Scientist: A phenylalanine in one of the target's loops sits where the nanobody's framework meets its CDR3. The target is an MPN domain-containing protein, possibly just one domain of it, with this sequence: MIHTQPGLNEIFAHAEEAYPEEACGVVIGKPGDPSTNIIRRCANLANQYQQDDPIRYPRDARTAYIMDPKDLLRIQSEADAKGLEFVVIYHSHPDHEAYFSETDRDLALFDGEPLWPQMHYLVVSVKNGKVLYFKAFRWDAIKKEFAEEPSAVF

The starting nanobody is: QVQLQESGGGLVQPGGSLRLSCAASGFPFGRYLMNWVRQAPEKGLEWVSAIDHDGDDTYYKDSVKGRFTVSRDNAKNTLYLQMNSLKPEDAAQYYCAKIPFGNADGRSYRGQGTQVTVSS

Modelled complex:
Amino acid sequence: MIHTQPGLNEIFAHAEEAYPEEACGVVIGKPGDPSTNIIRRCANLANQYQQDDPIRYPRDARTAYIMDPKDLLRIQSEADAKGLEFVVIYHSHPDHEAYFSETDRDLALFDGEPLWPQMHYLVVSVKNGKVLYFKAFRWDAIKKEFAEEPSAVF
Amino acid sequence: QVQLQESGGGLVQPGGSLRLSCAASGFPFGRYLMNWVRQAPEKGLEWVSAIDHDGDDTYYKDSVKGRFTVSRDNAKNTLYLQMNSLKPEDAAQYYCAKIPFGNADGRSYRGQGTQVTVSS
């Protein structure tokens, strides 16, 4: 079990508060001990990136996310100081299903191999401002592909 | 097309220093946060350091903080890593990398890497 119910509720609150834009963030913790988990929201810079370079970044925050690198690096420093690791990266899909897209796969891979092979990728479906359901995905090193995880194992 | 070319690796004694360079081309280098990532034999990838697009903010994994200094020269499209007080655990292939931070940020890019060997 990778999450507690209060941790999921915080992620869901973020997803609803960001609607109709994508929410994004991370969870740091000790793997296998969800009582240590800390939810950290990240700013979604997709609108700013689109405004600055619409050719390279044609999508806005309604359909895309780019986590603020300063948030991620600050959270990495916190995790190091506390002896914690990144265990989950999450984002929301406003008015769409929870699926792991090719661009989500591109984010997770470094030259075809996972940068964080133990990471759980959480996708939260939000419709009409309310969380509908979520799915979690993880790298399967044997099959060399991302696979959906059962919710109870999440 | 994006190209990253690392150089400056080599063999040093413990406590020694090396300076790595990464020549970048094929993208607007000065617009992106850049990273150093390393991989020891039979180990996974390990993020080492990052520097924001204009060089104002630098970030380090705790194990290298105070020993390594990342810098960049945007006029030369070059990223640097000054490595001081090297330890055997720093021995690895070092990669210069552009890493995405979201599903709209494209894919990762890296060079072929440069080898750092630390032996007593």

How does it sit on the target?

Colleague: Numbering sequentially along each chain, that phenylalanine is target F110. The binder's CDR1 lies near target R56 and Y57, its CDR2 faces the helix bearing K70 and L73, and its CDR3 follows the backbone from Y65 to M67. All structures and outcomes here come from computation, not measurement.

Scientist: What happens with P28S/Y32P/G102L/R107W, spanning CDR1 and CDR3?

Colleague: Predicted binding is far weaker, so the start remains the incumbent, our best design so far. No reliable pose emerges. Proline cannot make binder Y32's hydrogen bonds to target R56 and Y57, and leucine may crowd the space beside target M67, but neither can be singled out.

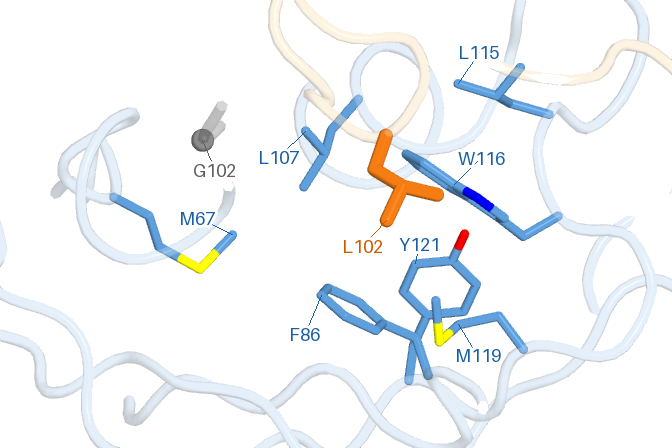
G102L laid onto the earlier pose, with the old residue gray, the new one orange and target residues, including M67, L107 and W116, blue. Only one of the repeated predictions is pictured each time, with dashes for its possible hydrogen bonds; a bond that most other predictions lack is treated as absent in the text.

Scientist: And Y59I/F101V/N103M/D105F, mostly in CDR3?

Colleague: It brings a large predicted loss, with no dependable placement. In the incumbent, binder F101 rests on target P69 and L72, while N103 and D105 hydrogen-bond to target D104 and Y57. Shrinking the aromatic residue and removing those polar groups may undermine the loop.

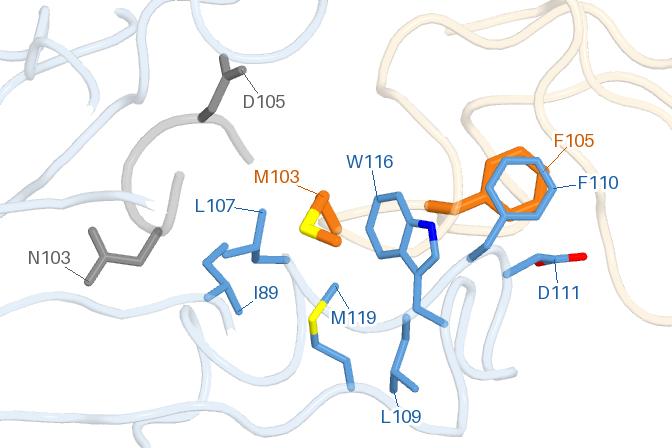
N103M/D105F laid onto the earlier pose, with target L107, F110 and W116.

Scientist: What about Y32Q alone, in CDR1?

Colleague: Predicted binding is stronger, and this becomes the incumbent. Glutamine keeps the hydrogen bond to target Y57 but loses the one to R56. Binder R31 and D54 gain salt bridges to target D52 and K70, and binder W47 reaches target W116, though some packing on L73 and D80 goes. The slimmer side chain may let the whole interface settle differently.

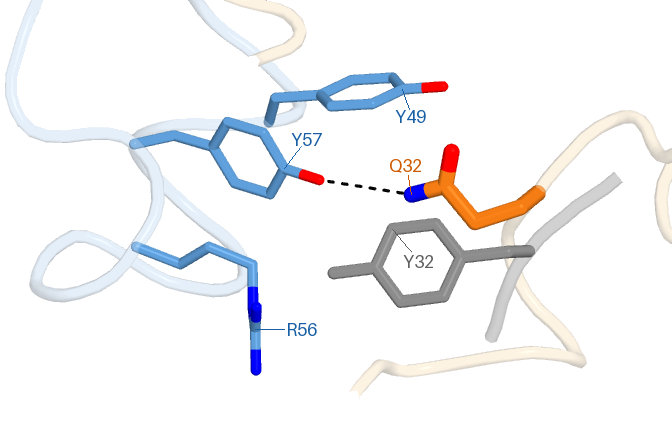
Y32Q beside target Y49, R56 and Y57.

Scientist: Building on that, how does P28D/N103S/D105Y/R107H fare?

Colleague: It is expected to hurt. Binder D28 adds a salt bridge to target R56 but approaches the negative D53, while Y105 and H107 add packing on target Y57 and D106. However, binder S103 lacks asparagine's hydrogen bonds, and F101 loses its backbone pairing with target M67. The added contacts apparently cannot compensate.

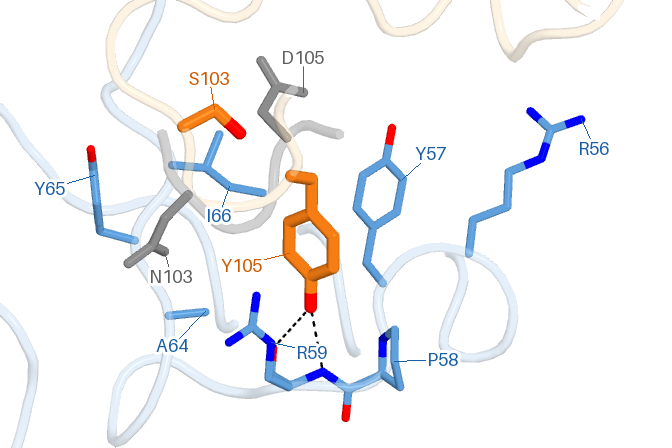
N103S/D105Y with target Y57, R59, Y65 and I66.

Scientist: What does the charge reversal D105R do?

Colleague: Predicted binding is much weaker. The aspartate lies against target I66, and the arginine variant has no trustworthy pose. Repulsion from target R59 is conceivable, but the contacts don't establish a cause.

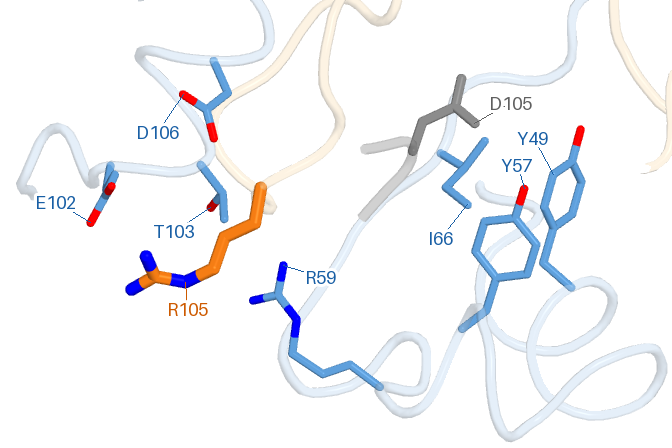
D105R laid onto the earlier pose, with target Y57, R59 and I66.

Scientist: And R107Y, further along CDR3?

Colleague: That is a predicted loss. Tyrosine rests against target D106, which arginine only grazes, but the binder's CDR1 loses contacts with target D52, Y57 and P69. A closer local fit seems to cost more elsewhere.

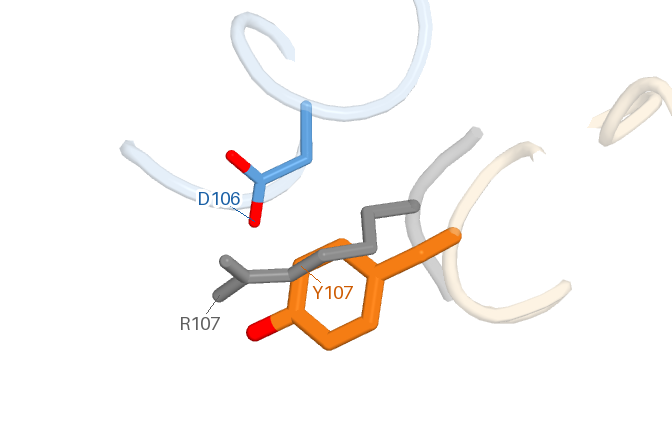
R107Y beside target D106.

Scientist: How about D57Y/T58H/I99V, across CDR2 and CDR3?

Colleague: It is predicted to be very harmful. The pose shifts, and binder position 57 trades its salt bridge with target K70 for packing on D53. Binder H58 finds no lasting partner, and V99 touches target L72, whereas isoleucine covers F110 and L115. Any of these replacements could drive the move.

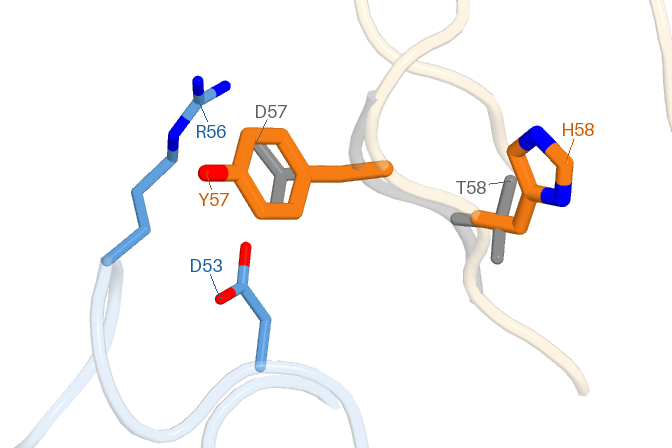
D57Y/T58H with target D53 and R56, the old binder laid onto the new pose.

Scientist: What does N103S do by itself?

Colleague: It gives a large predicted loss, leaving no credible pose. Binder N103 hydrogen-bonds to target R59 and Y65 through its backbone, and to Y65 and D104 through its side chain. In this sequence, the shorter serine may be unable to hold that arrangement.

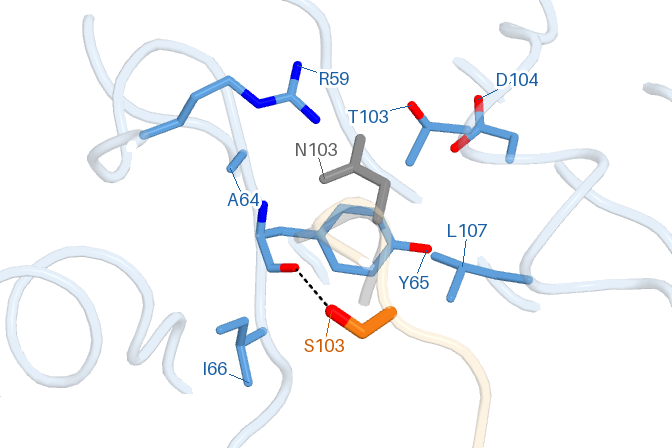
N103S among target R59, Y65, T103 and D104.

Scientist: And Y59N/N103H/A104Y/D105F?

Colleague: Predicted binding is far weaker. Binder H103 keeps the backbone pairing with target Y65, but Y104 loses it while spreading over target Y57 and P58. Binder F105 has no stable contact, and N59 lacks tyrosine's hydrogen bond to target D80. The pose moves, perhaps to accommodate the added rings.

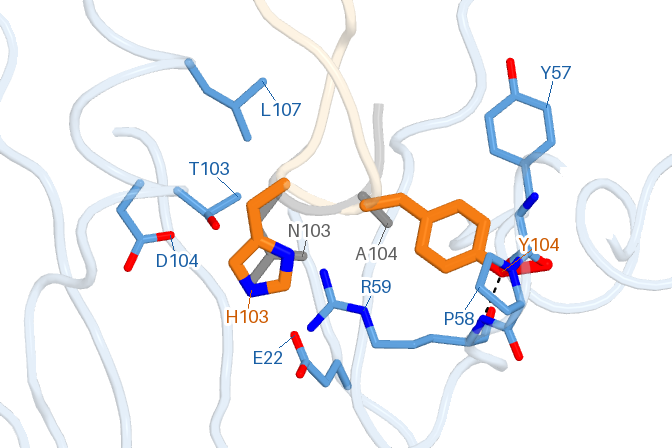
N103H/A104Y with target Y57, P58, R59 and T103.

Scientist: What comes of R31Y/H53Q/N103S/D105E, which touches every CDR?

Colleague: A predicted gain, making it the incumbent. Binder Y31 exchanges a salt bridge for packing on target Y49, D52 and Y57, plus a backbone hydrogen bond to Y49. Binder Q53 also bonds to Y49, where histidine hardly reaches the target. Binder E105 retains the negative charge and the contact with target I66.

Binder S103 loses the bond to target D104 but keeps those to R59 and Y65. Since N103S alone is expected to hurt badly, its companions probably compensate.

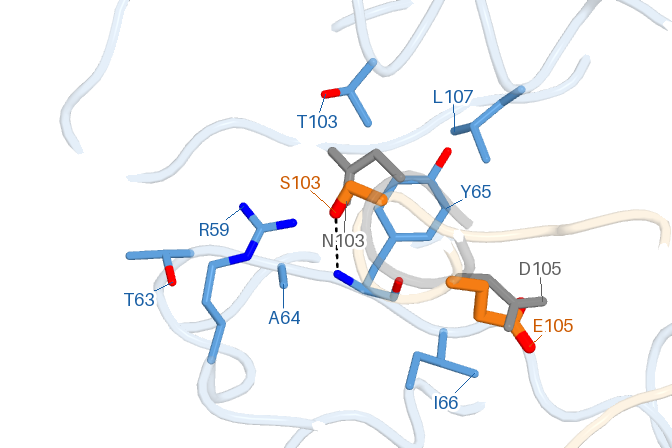
N103S/D105E with target R59, Y65 and I66.

Scientist: From there, what about D57Y/A104F/S108L?

Colleague: It is expected to hurt considerably. Every new side chain packs against the target, but binder position 57 loses its salt bridge to K70, 104 its backbone pairing with Y65, and 108 its hydrogen bond to the L109 backbone. Bulk seems a poor substitute for these polar links taken together.

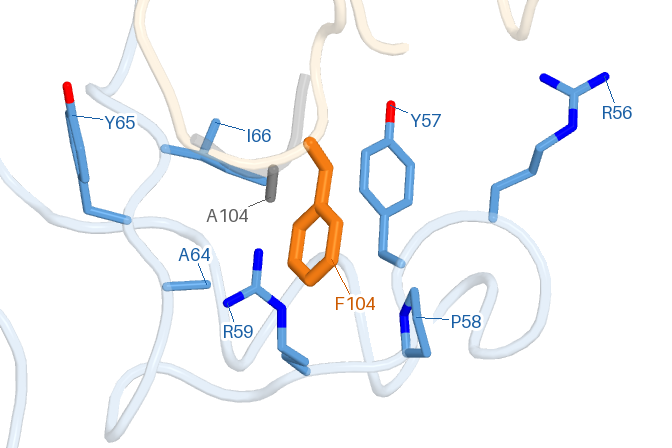
A104F among target Y57, P58, R59 and I66.

Scientist: And the single replacement G102I?

Colleague: The predicted loss is large. Glycine only brushes the target. Isoleucine pairs its backbone with target M67, but binder F101 loses both its pairing and its packing there, and Q53 loses its bond to target Y49. Glycine's small size or flexibility probably lets its neighbor seat itself, which also fits the earlier variant containing G102L.

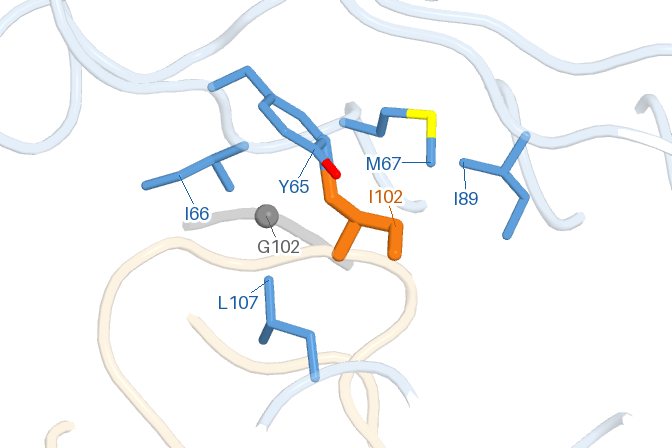
G102I beside target Y65, I66, M67 and L107.

Scientist: How does Q53M/A97Y/S108M compare?

Colleague: Predicted binding is much weaker, and the placement is uncertain. Methionines cannot reproduce the hydrogen bonds from binder Q53 and S108 to target Y49 and L109. Tyrosine may also be too large where binder A97 meets target F110.

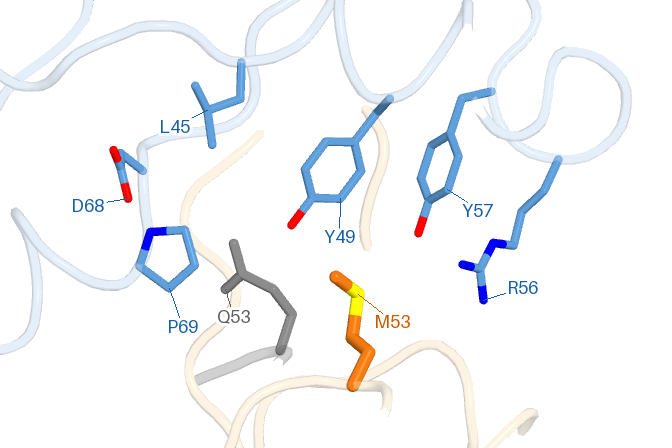
Q53M with target Y49, D68 and P69.

Scientist: What about D57V/F101W/S108N?

Colleague: It is predicted to be helpful and becomes the incumbent. Binder W101 keeps phenylalanine's contacts with target M67, L72 and W116 and also reaches F86 and I89, suggesting a better-filled hydrophobic pocket. Binder V57 gives up a salt bridge but lies against target K70, L73 and R74. Binder N108 bonds to the target backbone at D106 and L107 as well as L109. The credit belongs to the set.

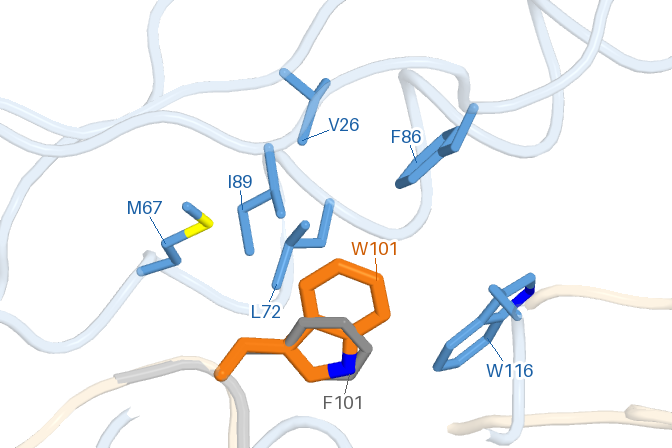
F101W among target M67, L72, F86, I89 and W116.

Scientist: And D52W/Q53F/W101K/A104W?

Colleague: That is a large predicted loss, without a reliable pose. Lysine would put a charge in the hydrophobic pocket. The variant also removes the groups linking binder D52 to target K70 and binder Q53 to target Y49, and adds bulk beside target I66, so several causes are plausible.

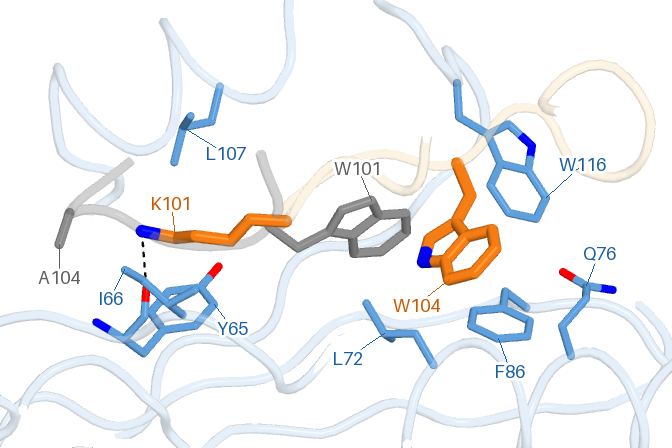
W101K/A104W with target I66, L72, F86 and W116.

Scientist: What happens with F27T/I99T/P100A/Y109D?

Colleague: Predicted binding is about the same, so the incumbent stays. Binder positions 27 and 109 only skim the target either way. T99 loses isoleucine's packing on target F110 and L115, and A100 draws back from target L107. New contacts, including binder L33 with target L72 and binder W47 with target L115, may offset that.

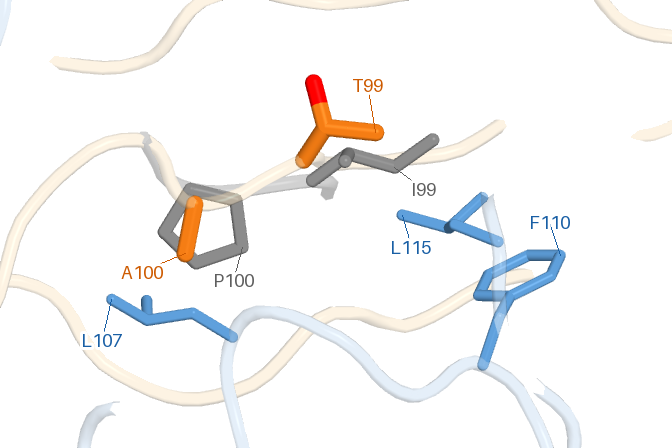
I99T/P100A beside target L107, F110 and L115.

Scientist: And Q32R/D54E/D56E/N108S?

Colleague: It is predicted to be harmless but offers no gain, and is not carried forward. Binder position 32 now scarcely meets target Y57 with either side chain. Binder E54 keeps the salt bridge to target K70, while E56 merely rests against it. Serine at 108 drops the bonds to target D106 and L107 but keeps L109, suggesting that asparagine's extra bonds are dispensable.

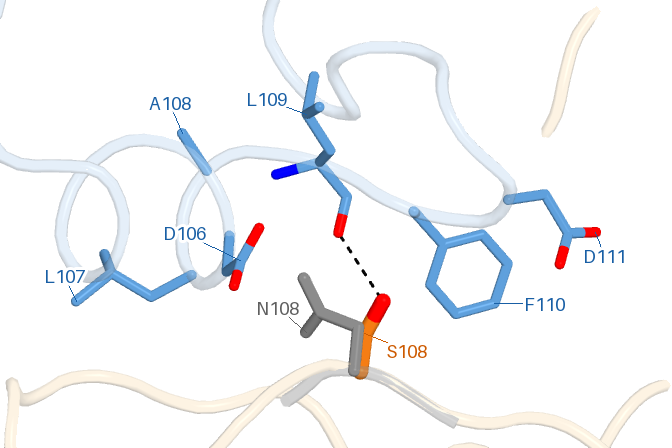
N108S beside target D106, L107, L109 and F110.

Scientist: Which design comes out best overall?

Colleague: The one carrying R31Y/Y32Q/H53Q/D57V/F101W/N103S/D105E/S108N. Its predicted binding is far stronger than the start's, and its interface is modelled with confidence. Its sequence is: QVQLQESGGGLVQPGGSLRLSCAASGFPFGYQLMNWVRQAPEKGLEWVSAIDQDGDVTYYKDSVKGRFTVSRDNAKNTLYLQMNSLKPEDAAQYYCAKIPWGSAEGRNYRGQGTQVTVSS

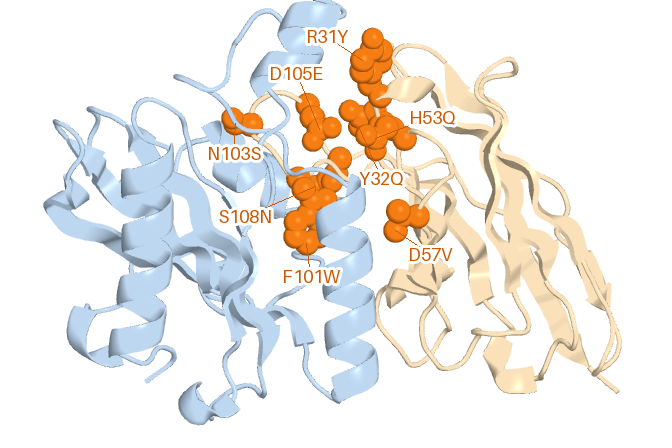
The final complex, with the target pale blue, the binder pale orange and side chains that differ from the start as orange spheres.

Scientist: So what does this target want from a binder?

Colleague: The predictions favor a CDR3 that pairs with the target backbone at Y65 and M67, with a large aromatic at binder position 101, glycine at 102, a small residue at 104 and an acidic one at 105. Position 103 suits asparagine, or serine in suitable company. Around target F110, they favor a small residue at binder 97 and a compact hydrogen-bond donor at 108, alongside the untested framework contacts from L45 and R110.

Elsewhere, the favored design sets binder Y31 and Q53 against target Y49, acidic CDR2 residues around target K70, and binder V57 on that helix. Many of these preferences rest on grouped replacements, so they are tentative. The predictions argue against bulk at binder 102 or 104, tyrosine at 57 or 107, positive charge at 101 or 105, and extra packing that disrupts CDR3's backbone pairing.